# Shaping a nanobody against a Nitrospira STAS domain protein

The target is a STAS domain-containing protein from Nitrospira, possibly a single domain of it: MYVDQRHLGDVVILDCCGRFDETDHSNFMNQIENLQGQGLTTVVLNLTSLYFLDPKVISLLHFAHEFLQSSGGSLSLVSPLSAVQNELNLANIPDSIPTYPTLYDALHRPYTFDKKNTPVAETALA

The starting binder is a nanobody (VHH): QVQLVESGGGLVQPGGSLRLSCAASGFTAPIFIMAWFRQAPGKEREGVSWLRSYDGEATYVDSVKDRFTISRHNANNTVYLQMNMLKPEDTAIYYCAAKVTFSGGGFDEEFAYWGQGTQVTVSS

Modelled complex:
């Protein structure tokens, strides 16, 4: 997987290209931990250019989300309709990690989950 | 307050079995690795086994491979070490350790949280 990092204020966008599998675990978590160490804990994972996501990566996404939340931030996903989105849906990822069809939606119409796991709107990130 | 509490140690005959438990509480960040170490009398503390929490990948030192099994209870941050076919050389204080950071890379340099230990004695 190739990952390009962009900054929009305090928001970090990770543009992921190619395939996301077990060989990417260390590099991915190193990036997340380095961002957290810089105080950058609002992370948008842009999967638009990803053509494959290994089911074994699902637990890593949950861990990264919990890690960022422990620092007051969050992980969110941009995933258009694709085989990758189907894999995320099979794993019920959208039930616990905010998932958007476009980067525009992630930045301008963000949501989170209340104590009843009901989606609630948040202040725009951009 | 962060705590790791080991239990399940005791005296057992060679060839016997014990199951150690480590209950983790008070962590605000998710635990990255839970591990077991041991220290025999007069020896340096050594790693025994570790479990990567998010995917369950387990690693063992050669001396315990195929005899020990590390596992996790999903609901309560409890890690177990099932020890079978115990030998006198397994006699040691067994410590639970936890790592919440991913950086550092090395097994030995990144464990910031430790339990008080539980004694395992294998003697005829």
């Amino acid at each position: 997987m190739y990952v390009d990092q962009r900054h929009l204020g305090d928001v970090v966008i990770l543009d992921c290209c190619g395939r996301f599998d077990e060989t990417d675990h260390s590099n991915f978590m190193n990036q997340i931990e380095n961002l957290q160490g810089q105080g950058l804990t609002t992370v948008v994972l842009n999967l638009t250019s990803l053509y494959f996501l290994d089911p074994k990566v699902i637990s890593l996404l949950h861990f990264a989300h919990e890690f960022l939340q422990s620092s007051g931030g969050s992980l969110s996903l941009v995933s258009p309709l694709s085989a990758v989105q189907n894999e995320l849906n099979l794993a019920n990822i959208p039930d616990s990690i905010p998932t958007y069809p476009t980067l525009y939606d992630a930045l301008h119409r963000p949501y989170t989950f209340d104590k009843k796991n009901t989606p609630v709107a948040e202040t725009a990130l951009a | 307050q962060v705590q790791l509490v080991e239990s399940g140690g005791g005296l057992v005959q060679p060839g016997g079995s014990l199951r150690l438990s480590c209950a983790a509480s008070g962590f605000t960040a998710p635990i990255f690795i839970m591990a077991w170490f041991r220290q025999a009398p007069g020896k340096e503390r050594e790693g025994v086994s570790w479990l990567r929490s998010y995917d369950g990948e387990a690693t063992y030192v050669d001396s315990v491979k195929d005899r020990f099994t590390i596992s996790r209870h999903n609901a309560n941050n409890t890690v177990y070490l099932q020890m079978n076919m115990l030998k006198p050389e397994d006699t040691a204080i067994y410590y639970c350790a936890a790592k919440v950071t991913f950086s550092g890379g090395g097994f030995d340099e990144e464990f910031a949280y430790w339990g008080q230990g539980t004694q395992v004695t294998v003697s005829s």

Residues are numbered sequentially along each chain, not by an antibody scheme. All structures and outcomes here are model predictions, plausible but untested by experiment.

The site lies on target helices. It combines hydrophobic M29, L60, F63 and F67 with polar or charged E22, H25, S26, N30, E33, K56, S59, E66 and S70. The nanobody approaches with P30 and F32 in CDR1, Y54 in CDR2, and T101 and F102 in CDR3. Each variant is built on and compared with the template, the best design so far.

## 1. Y54L

What Y54L does to predicted binding is weaken it greatly. In the template, Y54 rests against target H25, S59, L60 and F63, hydrogen-bonds to H25, and reaches S59 through a backbone hydrogen bond. With leucine, the model cannot place the binder reliably. Leucine is hydrophobic but lacks tyrosine's broad ring and hydroxyl, which probably suit this partly polar patch.

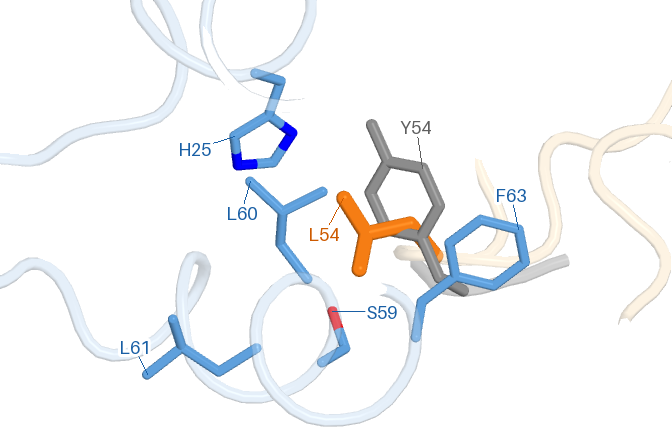
Y54L overlaid on the template's pose near target H25, S59, L60 and F63, with the old side chain gray, the new one orange and target residues blue. Here and below, any dashes link polar atoms that lie close in one sampled model; the text follows the consensus of the predictions, so the two can differ.

## 2. P30Y

In this model, P30Y appears to leave the binder far worse at binding the target. P30 nestles against target F63, E66 and F67, whereas the variant has no dependable docking position. An aromatic might seem a natural partner for phenylalanines, but proline is compact and restrains the backbone, and tyrosine gives up both properties.

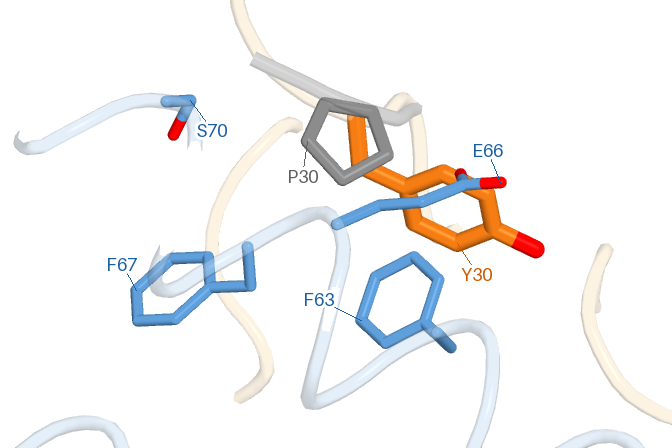
P30Y overlaid on the template's pose beside target F63, E66, F67 and S70.

## 3. P30R

The predicted affinity conferred by P30R trails that of the template by a wide margin. Arginine could in principle pair with target E66, yet no convincing complex emerges. As with tyrosine, the likely cost is losing proline's close fit against target F63 and F67.

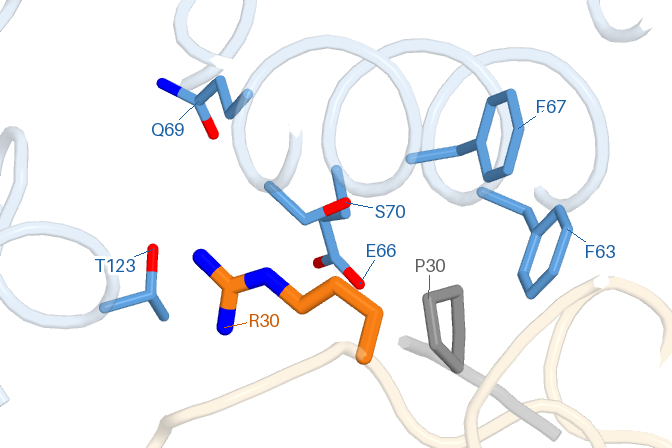
P30R with target F63, E66, F67 and S70.

## 4. F102R

For binding to the target, F102R is predicted to be very harmful. F102 lies against target M29 and E33, and its backbone hydrogen-bonds to E33. Despite that nearby acid, the arginine variant finds no reliable placement. A long, charged side chain may be hard to accommodate beside the methionine.

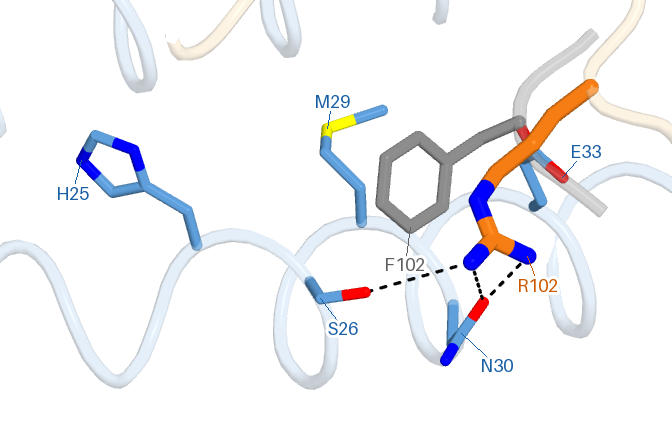
F102R among target S26, M29, N30 and E33.

## 5. S53M

What S53M does to modelled binding is strengthen it. Neither serine nor methionine at this CDR2 position touches the target consistently, so contacts do not explain the gain. An effect on the loop carrying Y54 is possible. S53M enters the template.

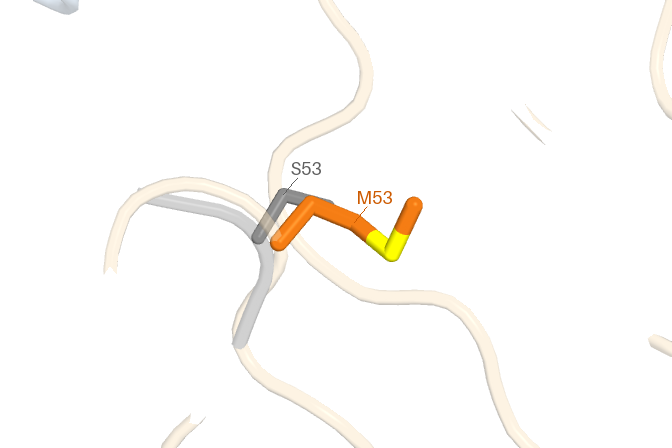
S53M, with no target residue close enough to be drawn.

## 6. I31Y and F102G

In this model, I31Y with F102G appears to leave the binder much worse at binding. In the template, CDR1's I31 only grazes target F63, while F102 meets target M29 and holds its backbone bond to E33. The variant's placement is uncertain. Tyrosine adds bulk and glycine removes a side chain while loosening CDR3, so either could be responsible.

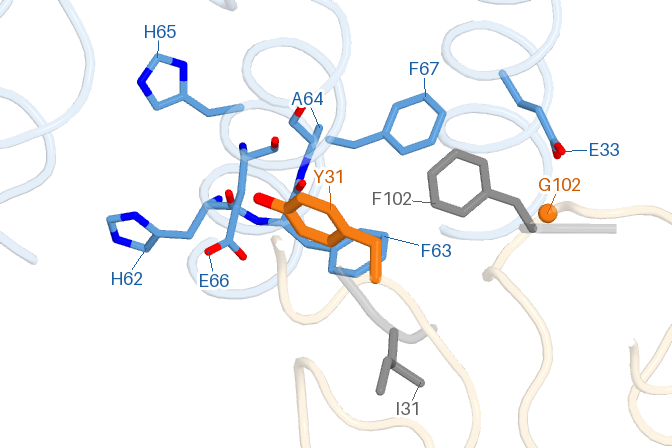
I31Y and F102G overlaid on the template's pose near target E33, F63, E66 and F67.

## 7. F32V

The computed affinity conferred by F32V falls below the template's. F32 sits against target F63, which the shorter valine scarcely reaches. Binder S103 gains a backbone hydrogen bond to target E33, but this apparently cannot make up for the lost aromatic contact.

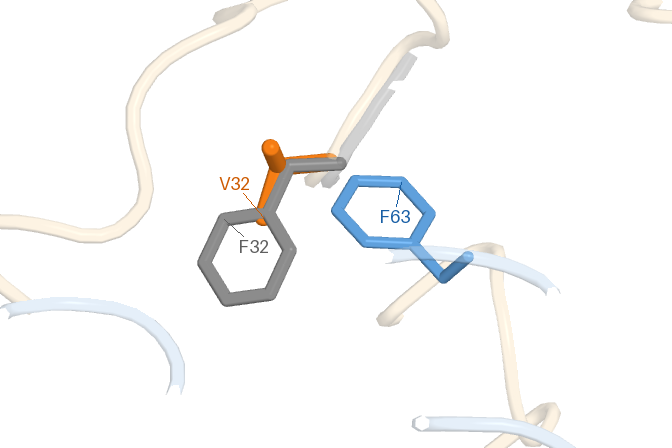
F32V beside target F63.

## 8. F102L and F111Y

For binding to the target, F102L with F111Y is predicted to be beneficial. L102 keeps the contact with target M29 and the backbone bond to E33, and also touches target N30. Position 111, in CDR3, makes no lasting target contact with either side chain.

Other contacts shift too. Binder F32 reaches target F67. Binder Y54 gains target M29 but loses its packing against S59 and its hydrogen bond to H25, which now bonds to binder D55. The smaller leucine may let the loops settle differently, though neither substitution can be credited alone. Both join S53M in the template.

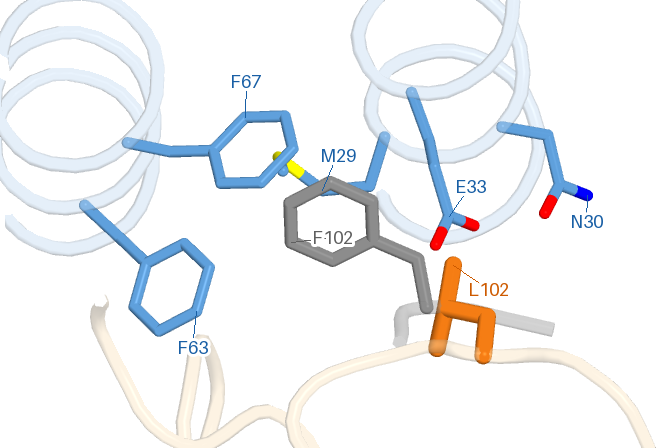
F102L with target M29, N30, E33, F63 and F67.

## 9. P30Y

What P30Y does to predicted binding in the updated template is weaken it severely. P30 still fits against target F63, E66 and F67, and tyrosine again leaves the complex poorly defined. The substitutions elsewhere seem not to have relaxed this position's requirements.

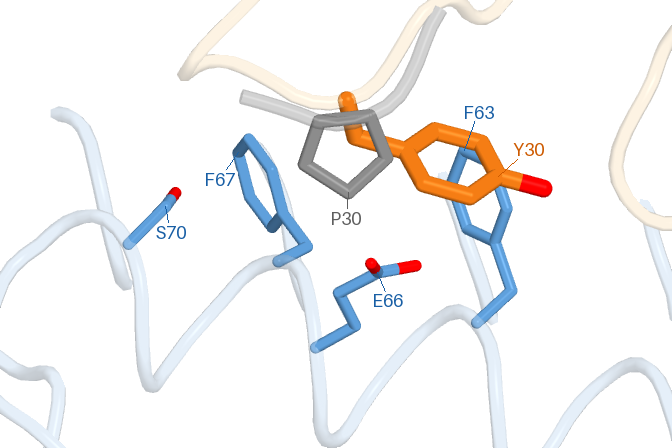
P30Y overlaid on the updated template's pose near target F63, E66, F67 and S70.

## 10. P30L and Y54L

In this model, P30L with Y54L appears to leave the binder far worse at binding. The pair disturbs both proline's seat on target F63, E66 and F67 and tyrosine's on target H25, M29, L60 and F63, and no trustworthy arrangement results. Y54L was already damaging alone in variant 1, so this says little about P30L itself.

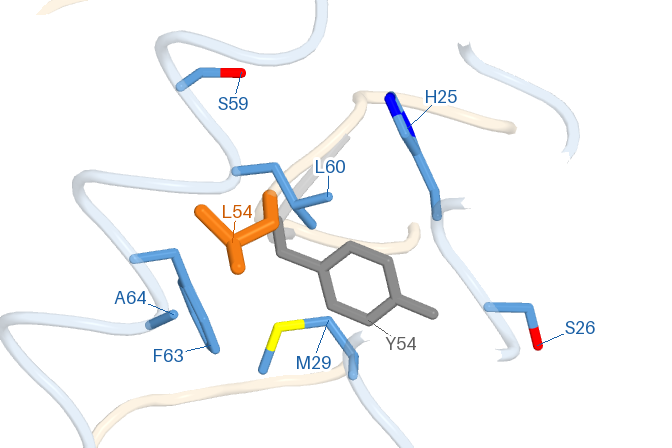
Y54L overlaid on the template's pose near target H25, M29, L60 and F63.

## 11. P30R and L102F

The expected affinity conferred by P30R with L102F lags far behind the template's. Arginine replaces the proline beside target F63, E66 and F67, while phenylalanine replaces the leucine beside target M29 and N30. The model settles on no clear complex. Earlier templates docked with F102, and P30R was damaging alone, making arginine the likelier cause.

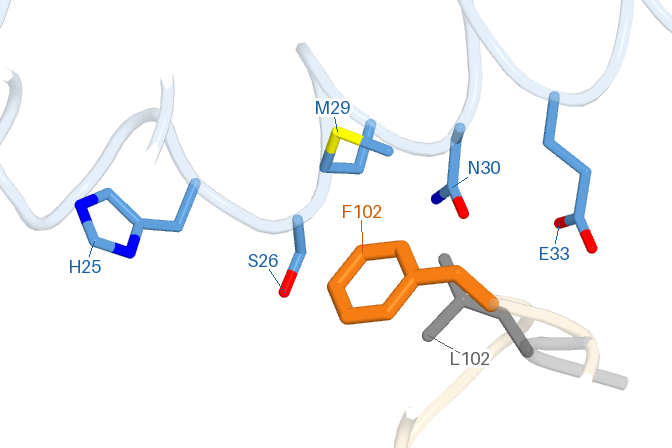
L102F with target S26, M29, N30 and E33.

## 12. F32V

For binding to the target, F32V is predicted to be very harmful in this template. F32 now spans target M29, F63 and F67, whereas valine merely brushes F63. The binder also loses the hydrogen bonds from D55 to target H25 and from T101 to target E33, plus L102's contact with target N30.

In exchange, binder Y54 touches target S26, and target E33 gains packing from L102 and a backbone bond from S103. The penalty exceeds that in variant 7, plausibly because the ring now supports more of the interface.

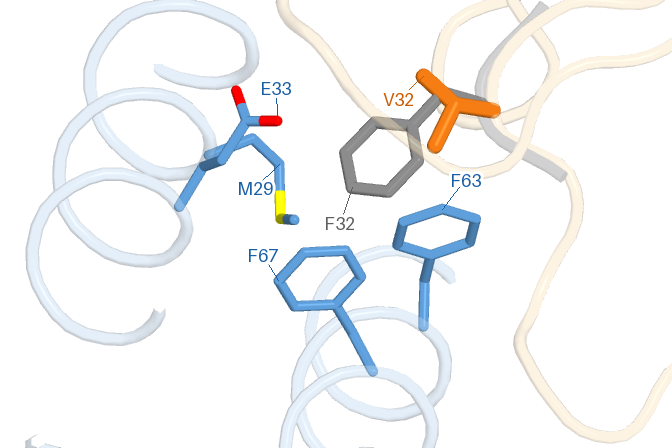
F32V with target M29, E33, F63 and F67.

## 13. Y54A

What Y54A does to computed binding is weaken it sharply. Alanine removes the ring that covers target H25, M29, L60 and F63, and the binder can no longer be positioned with confidence. Since Y54 no longer hydrogen-bonds to H25 in this template, the result suggests that the ring's surface matters in its own right.

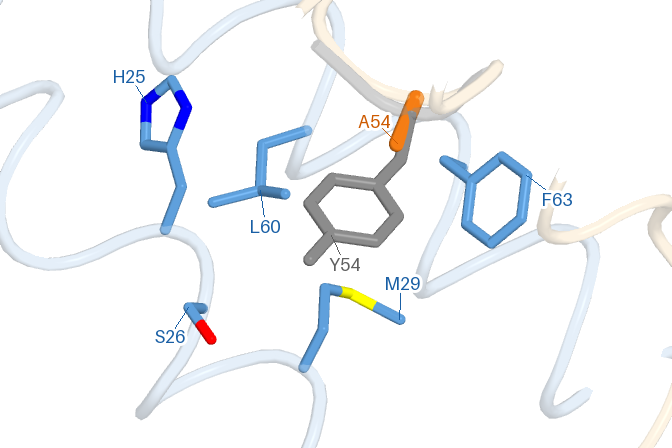
Y54A overlaid on the template's pose near target H25, M29, L60 and F63.

## 14. I31K

In this model, I31K appears to leave the binder much worse at binding. I31 has only glancing contact with target F63, yet lysine yields no credible docking. That slight contact hardly explains the loss. Lysine may bring charge too near the hydrophobic patch, or unsettle CDR1 between P30 and F32.

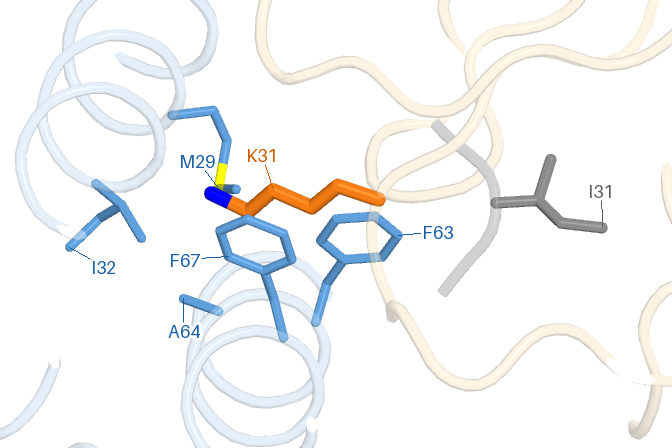
I31K overlaid on the template's pose near target M29, F63, A64 and F67.

## 15. L102N

The predicted affinity conferred by L102N far exceeds that of the template. Leucine leans on target M29 and N30. Asparagine instead hydrogen-bonds to target S26, at both side chain and backbone, and to N30, while keeping the backbone bond to E33. Binder Y54 also gains a backbone-to-backbone hydrogen bond with target L60.

Asparagine is close to leucine in size, but its amide can donate and accept hydrogen bonds. This spot seems to reward a short, neutral, polar group, which the long, charged arginine could not supply. L102N is carried forward.

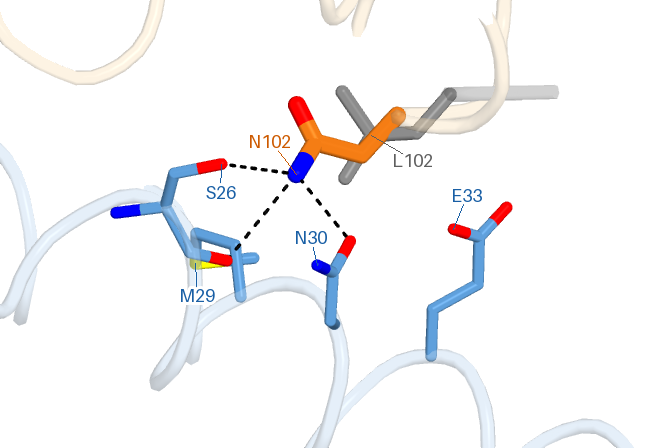
L102N with target S26, M29, N30 and E33.

## The resulting design

The best design overall carries S53M, F102N and F111Y. It has a confidently modelled interface and is predicted to bind far better than the starting nanobody.

Its sequence is: QVQLVESGGGLVQPGGSLRLSCAASGFTAPIFIMAWFRQAPGKEREGVSWLRMYDGEATYVDSVKDRFTISRHNANNTVYLQMNMLKPEDTAIYYCAAKVTNSGGGFDEEYAYWGQGTQVTVSS

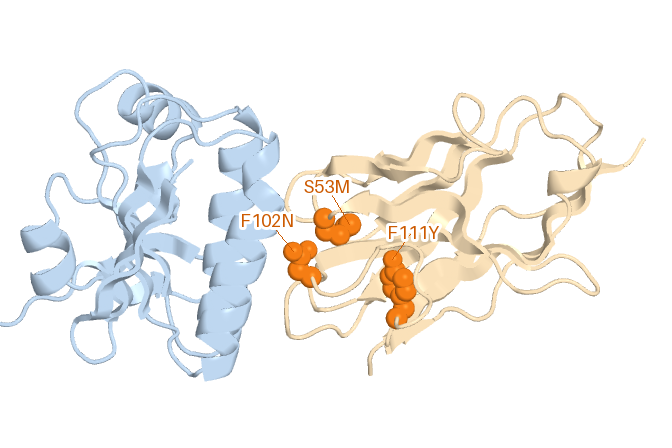
The whole final complex, with the target pale blue, the binder pale orange and side chains that differ from the start as orange spheres.

## What this target wants

The predictions favor ring-shaped side chains over the hydrophobic patch around target F63. That means a compact proline at binder position 30 against target F63, E66 and F67, phenylalanine at 32 across M29, F63 and F67, and tyrosine at 54 over H25, M29, L60 and F63.

Along the polar edge, they favor hydrogen bonds from binder N102 to target S26, N30 and E33, supported by binder T101 at E33 and D55 at H25. M53 is favored without steady contact, while Y111's own contribution is unresolved. Binder E57 lies near the like-charged target E22, a possible liability that remains untested.

The predictions argue against smaller aliphatic side chains at binder positions 32 and 54, tyrosine or arginine at 30, lysine at 31 and arginine at 102, even where an acidic target residue lies nearby.